Side-chain recognition of an AlpA family phage regulatory protein

The target was an AlpA family phage regulatory protein from Sphaerotilus, possibly a single domain of it. Its site combined helix, strand and loop, with exposed arginines set among aromatic and small polar side chains.

Target sequence: MVSNTHPQATATPAPAEAKPDRLIRLAEVETLTGLKKSSLYNLLRAGKFVKPVRLSSRCTAWSYAAVQAWIQARITEAEAQQ

Starting 93-residue minibinder: SYEEEAERALKEAKKNGGKVSIDAKSLVEKYGIEDLKDLLADKLHEEYGVEWDMVGVESVRAEDGRLVFIFKDLDDEAFKKLMKVLFKIRRQQ

In silico complex, binder last:
């Protein structure tokens, strides 16, 4: 039996690994934000929404993490206006 | 004008539940449908900054020298921009 105490193994636990981001398509962005397509495009044209990633000629996607951060920023801003 | 023709196509699509048929024999003969969709999408982005997903195209197929589009959640302005791109490319043939 190895009697070595695991001092190195019991050191500060590693931080929880961040989950990988994923790309999401317009339909999921609408679901997450509660905004219709036309509203999202107006915000995009105004520079007020997450810039998408153009994956191919006919395929546009968004970072899930970036959309979630955008949503949280809106909630935080609304709470600050109270 | 292309704008007027796009307006007429929009009225047709809305009248027919999102379905519109566009005379495009030369384009149908020159391109496979997937390549044509890519061309339209690239020009739409280049000329108007509109992404393909924004338009609401559910399907495109060729029938007797016509392109038959079916749209879902059609956005009027994006639709008209797509049509103008199509008409311009068609004219260049």
């Amino acid at each position: 039996m190895v009697s070595n105490t695991h001092p190195q193994a019991t050191a500060t636990p590693a931080p929880a690994e961040a989950k990988p981001d994923r790309l999401i398509r317009l339909a999921e962005v609408e679901t997450l934000t509660g905004l219709k397509k036309s509203s999202l495009y107006n915000l995009l044209r105004a520079g007020k929404f997450v810039k998408p990633v153009r994956l191919s000629s006919r395929c546009t996607a968004w970072s899930y993490a970036a959309v979630q951060a955008w949503i949280q920023a809106r909630i935080t801003e609304a709470e600050a206006q109270q | 004008s292309y704008e007027e023709e796009a307006e007429r196509a929009l009225k047709e699509a809305k009248k027919n539940g999102g379905k519109v048929s566009i005379d495009a024999k030369s384009l149908v003969e020159k391109y496979g449908i997937e390549d044509l969709k890519d061309l339209l999408a690239d020009k739409l982005h280049e000329e108007y900054g509109v992404e393909w997903d924004m338009v609401g195209v559910e399907s495109v197929r060729a029938e007797d020298g016509r392109l038959v589009f079916i749209f879902k959640d059609l956005d009027d302005e994006a639709f008209k921009k797509l049509m103008k791109v199509l008409f311009k490319i068609r004219r260049q043939q």

All structures and binding effects described here were computed, and none was measured.

The binder's third helix lay against the target's R54, S57 and R58, and the following loop reached the target's R25, K37, Y41 and T60. Every swap was made in the binder, and each variant was compared with its parent, the best design up to that point.

As long as D53->E was included, the binder was predicted to track its parent closely. The longer acid kept this loop position's salt bridge to the target's R25 and hydrogen bond to the T60 backbone. Added packing on T60 brought no evident benefit, and the swap was left behind.

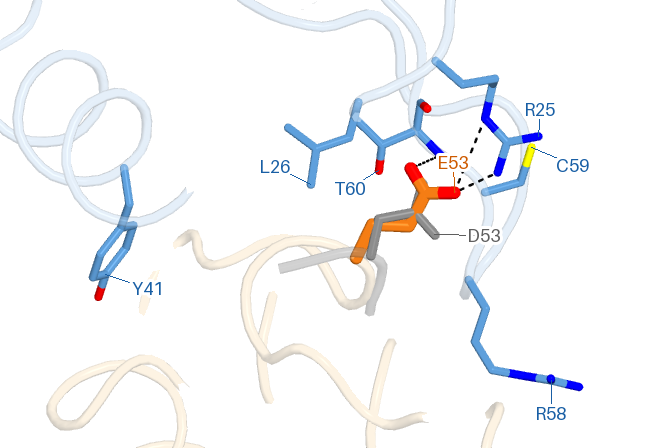
D53->E near the target's R25 and T60, with the old side chain gray, the new one orange and target residues blue. These views use one predicted model apiece and draw its polar contacts as dashes; a bond that most other predictions lack is treated as absent in the text.

For the D38->Q variant, predicted binding strength shrank sharply. In the third helix, D38 had packed against the target's S57 and paired with R58. With the neutral amide, no reliable binding arrangement emerged, suggesting that the short acid helped anchor the helix.

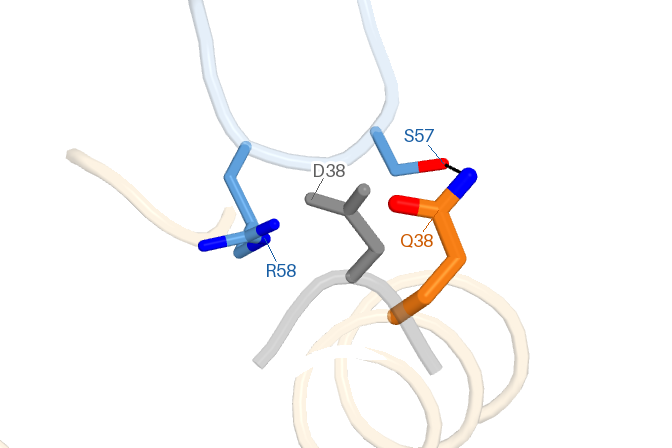
D38->Q beside the target's S57 and R58.

When D38->A + D42->Y was introduced, modelled binding was greatly weakened. D42, a helical turn beyond D38, had formed a salt bridge with the target's R54 and a hydrogen bond with S57. Both acids were now gone and the binder could not be placed with confidence, though the blame could not be apportioned.

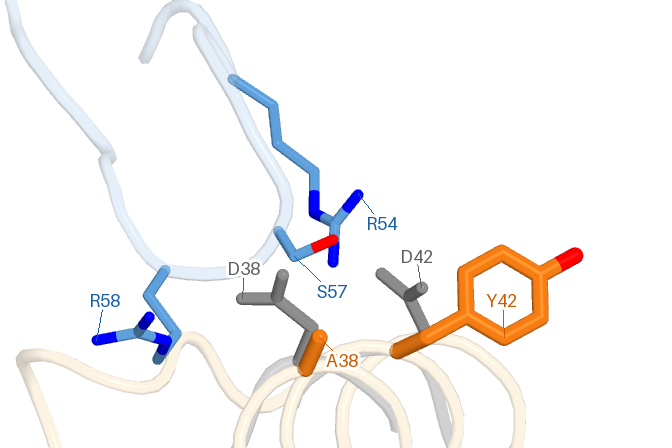
D38->A + D42->Y laid onto the parent's pose, near the target's R54, S57 and R58.

The next variant carried D53->E + R61->K. Its computed affinity was neither raised nor lowered appreciably. E53 again held the target's R25 and T60, while position 61, in the binder's second strand, made no lasting contact as either basic residue. The parent stayed.

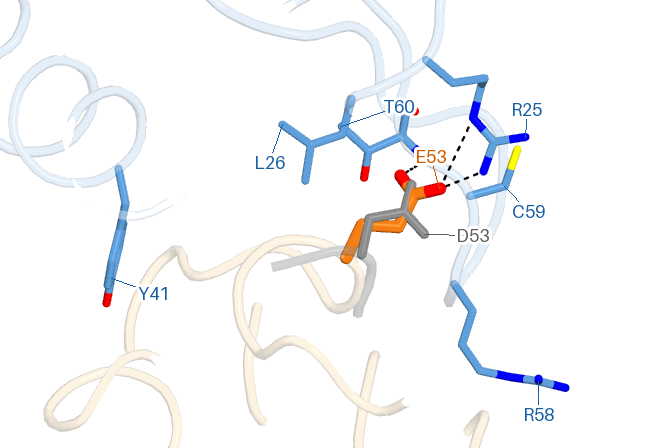
D53->E with the target's R25, T60 and neighboring residues.

With K81->F in place, predicted binding was about the same as the parent's. The lysine, in the fourth helix, had made no stable contact. The phenylalanine rested against the target's R45, and the binder's A41 gained a backbone hydrogen bond to the target's R54, but the swap was not retained.

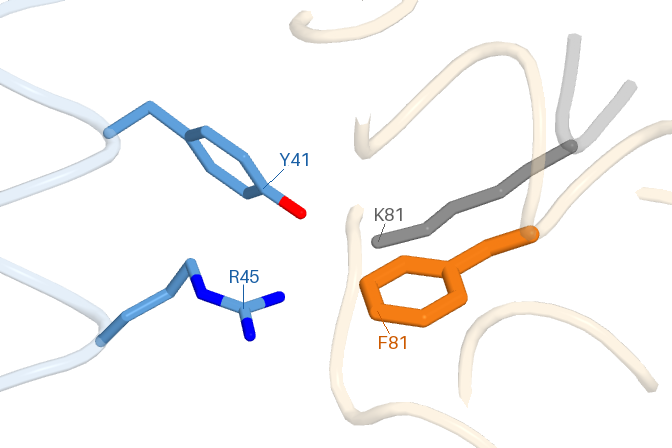
K81->F near the target's Y41 and R45.

Provided E51->Y was included, the binder was expected to outbind its parent. The loop glutamate had made a salt bridge to the target's R54 and a hydrogen bond to T60. Tyrosine gave these up and packed across the target's L44, P52, R54 and T60, while the binder's D53 settled against the target's C59. Covering this partly nonpolar patch was apparently worth more than an ion pair, which must compete with water. This variant became the parent.

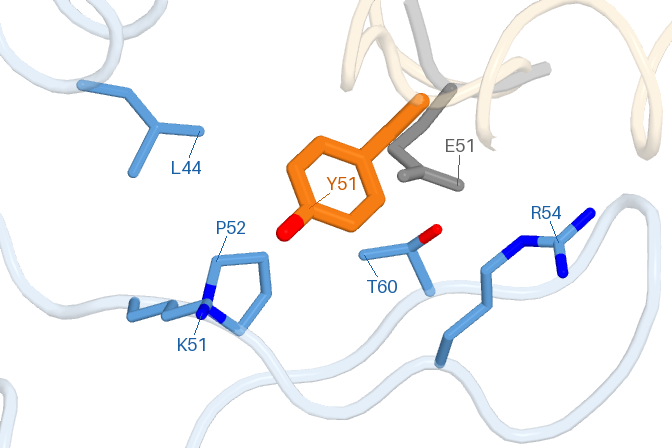
E51->Y among the target's L44, P52, R54 and T60.

For the H45->P + K81->F variant, computed binding strength fell. The binder's H45 had packed against the target's R54, which proline only grazed. F81 replaced a lysine that in this parent sat near the like-charged R45 of the target. Proline, which lacks the amide hydrogen a helix needs, was the likelier culprit.

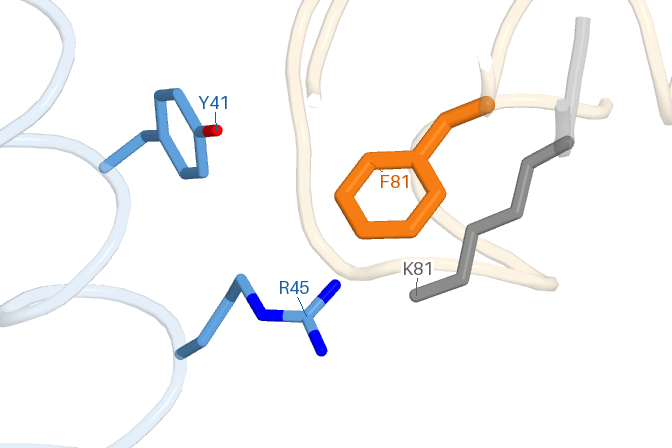
K81->F beside the target's Y41 and R45.

When E34->V + D38->P was introduced, predicted binding was weakened. Both third-helix acids had paired with the target's R58. Valine made no persistent contact, and proline merely brushed S57 and R58. Lost charge and a strained helix were both plausible causes, although the contacts did not explain why this variant suffered less than D38->Q.

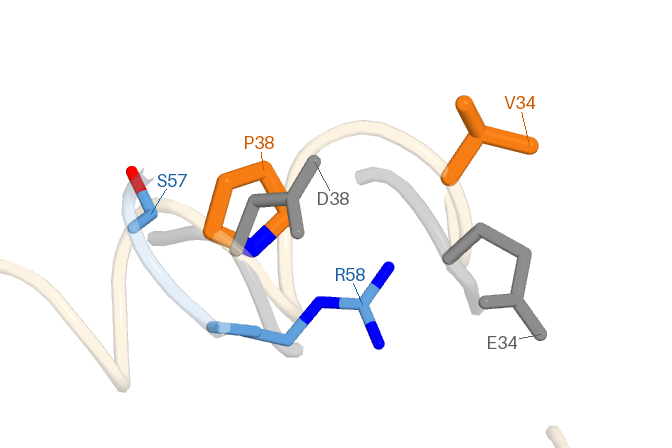
E34->V + D38->P near the target's S57 and R58.

D53->E was then tried on the parent containing Y51. The modelled affinity hardly moved. Glutamate preserved the aspartate's contacts with the target's R25, C59 and T60, adding packing on L26 and a further hydrogen bond to T60. Extra contacts did not amount to an advantage, and the parent stood.

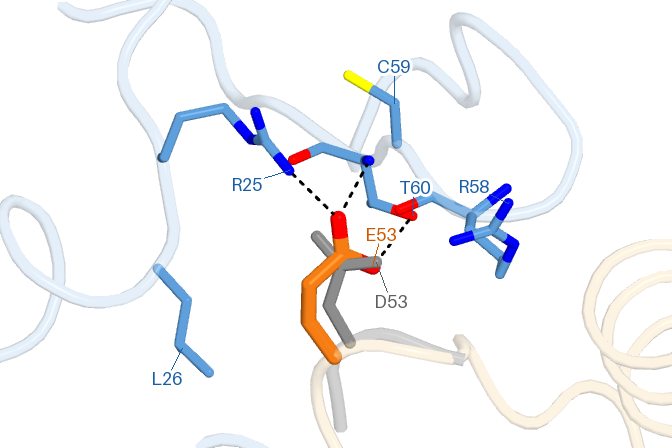
D53->E among the target's R25, L26, C59 and T60.

With H45->P alone in place, predicted binding was far weaker than the parent's. Packing on the target's R54 again dwindled, and the binder's D75 left the target's Y41. Proline was thus harmful by itself, probably through lost packing and helix distortion. Why the penalty had been milder alongside F81 remained uncertain.

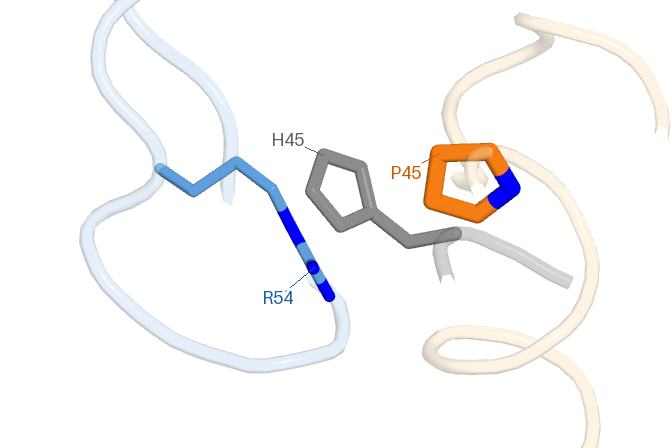
H45->P beside the target's R54.

As long as Q92->E was the only swap, the binder was expected to match its parent closely. Neither residue engaged the target from the end of the fourth helix, so the added negative charge had no partner. It was not kept.

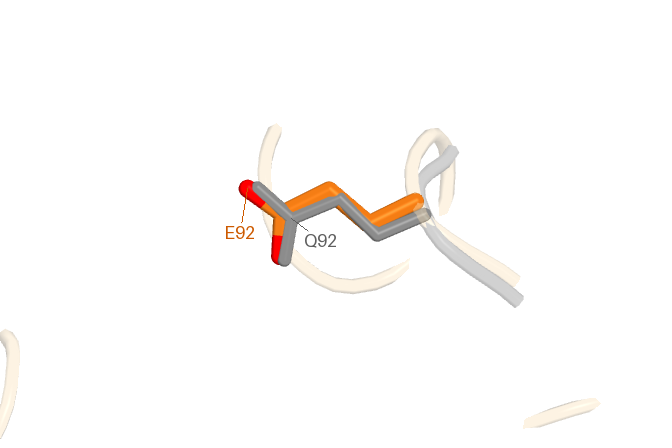
Q92->E, with no target residue close enough to be drawn.

For the D53->H variant, modelled binding strength declined. Histidine hydrogen-bonded to the target's R25 and R58 backbone, but the salt bridge and the contacts with C59 and T60 disappeared. Since glutamate had been tolerated, this loop position seemed to need a carboxylate more than a particular length.

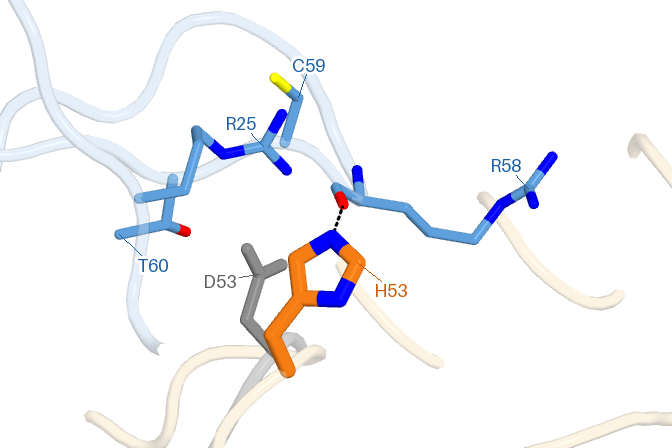
D53->H near the target's R25, R58, C59 and T60.

When D53->E + K81->F was introduced, predicted binding was improved. E53 kept the salt bridge to the target's R25 and added a hydrogen bond to T60. F81 only skimmed the target's Y41 and R45, but the binder's E77 now packed on and hydrogen-bonded to that tyrosine and paired with that arginine. Y51 lost touch with the target's L44. Removing the lysine may have eased repulsion and let the fourth helix settle. Neither swap had helped alone, though K81->F had been tested singly only on the starting design, so credit went to the pair. This variant became the parent.

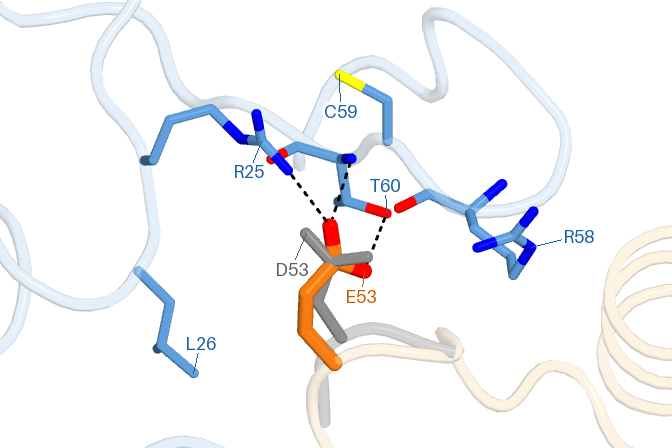
D53->E among the target's R25, L26, C59 and T60.

The following variant carried M54->E. Relative to the parent, its computed affinity was lowered. The loop methionine had packed against the target's Y41 and W62. Glutamate kept Y41 and the backbone hydrogen bond to the target's K37, and gained a salt bridge to R45, but lost W62. The binder's V50 and D75 also slipped off the target's Y41. This aromatic patch evidently suited a nonpolar chain better than a charge.

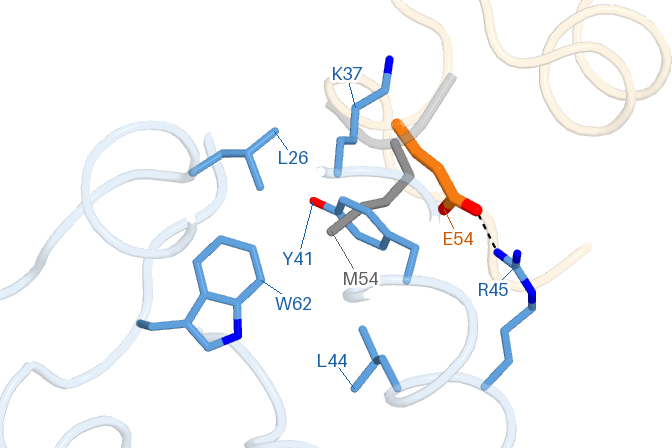
M54->E near the target's K37, Y41, R45 and W62.

With Y51->F + A78->V in place, predicted binding was weaker than the parent's. The ring, now lacking its hydroxyl, stayed on the target's T60 but exchanged P52 and R54 for L44 and W62. In the fourth helix, V78 packed on the target's Y41 as alanine had, while the binder's E77 lost its hydrogen bond to that residue. Either the shifted ring or the branched valine could have been responsible.

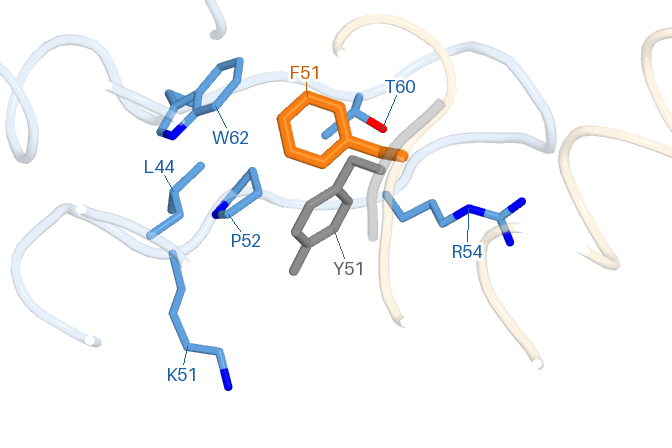
Y51->F among the target's L44, P52, R54, T60 and W62.

Provided D42->N + A78->L was included, the binder was predicted to perform much like its parent. Asparagine hydrogen-bonded to the target's R54 and S57, giving up the salt bridge, and leucine reached the target's K37 as well as Y41. Either both swaps were tolerated or one offset the other, and the parent was retained.

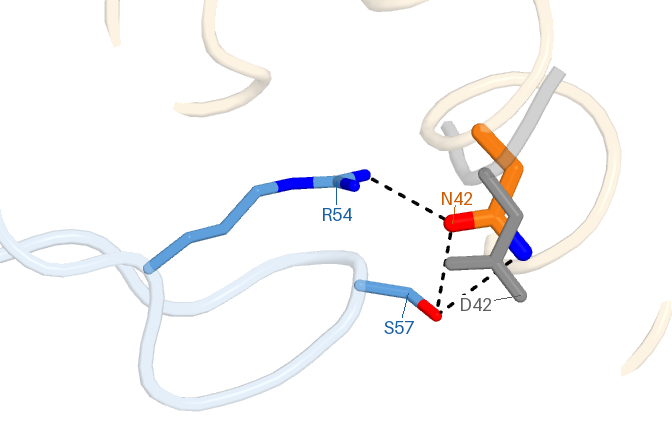
D42->N beside the target's R54 and S57.

For the H45->V + E77->R variant, computed binding strength dropped steeply. Valine still packed on the target's R54. R77 stayed against the target's Y41 and hydrogen-bonded to N42, but lost the hydrogen bond to Y41 and the salt bridge to R45. Charge reversal near that arginine was a plausible cause, as was valine's poor fit to helices, and the two were not separated.

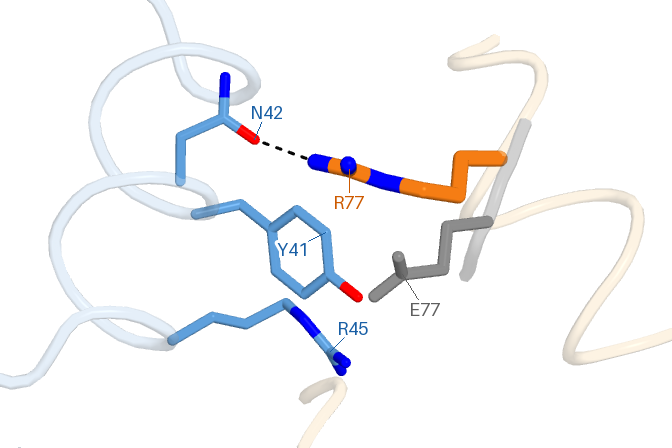
E77->R near the target's Y41, N42 and R45.

The best design overall carried E51->Y + D53->E + K81->F. It was predicted to bind far better than the starting design, with a confidently modelled interface.

Final sequence: SYEEEAERALKEAKKNGGKVSIDAKSLVEKYGIEDLKDLLADKLHEEYGVYWEMVGVESVRAEDGRLVFIFKDLDDEAFKFLMKVLFKIRRQQ

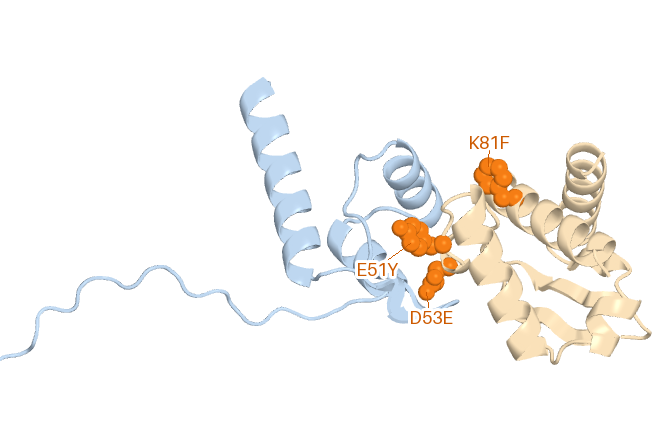
The final complex, with the target pale blue, the binder pale orange and side chains that differ from the start as orange spheres.

The predictions favored a binder that met the target's arginines with acids: D38, supported by E34, at R58, either acid at position 53 for R25, and probably E77 at R45. Binder position 42 accepted aspartate or, alongside L78, asparagine for hydrogen bonding near the target's R54 and S57. Elsewhere packing was preferred, with the binder's H45 on the target's R54, Y51 across the target's P52, R54 and T60, and M54 against the target's Y41 and W62. Phenylalanine at binder position 81 was favored in combination with E53.

The models argued against proline in the third helix, loss of the acid at binder position 38 or 53, glutamate at position 54 and, less certainly, arginine at position 77. On this positively charged surface, they preferred a salt bridge only where it did not displace good packing.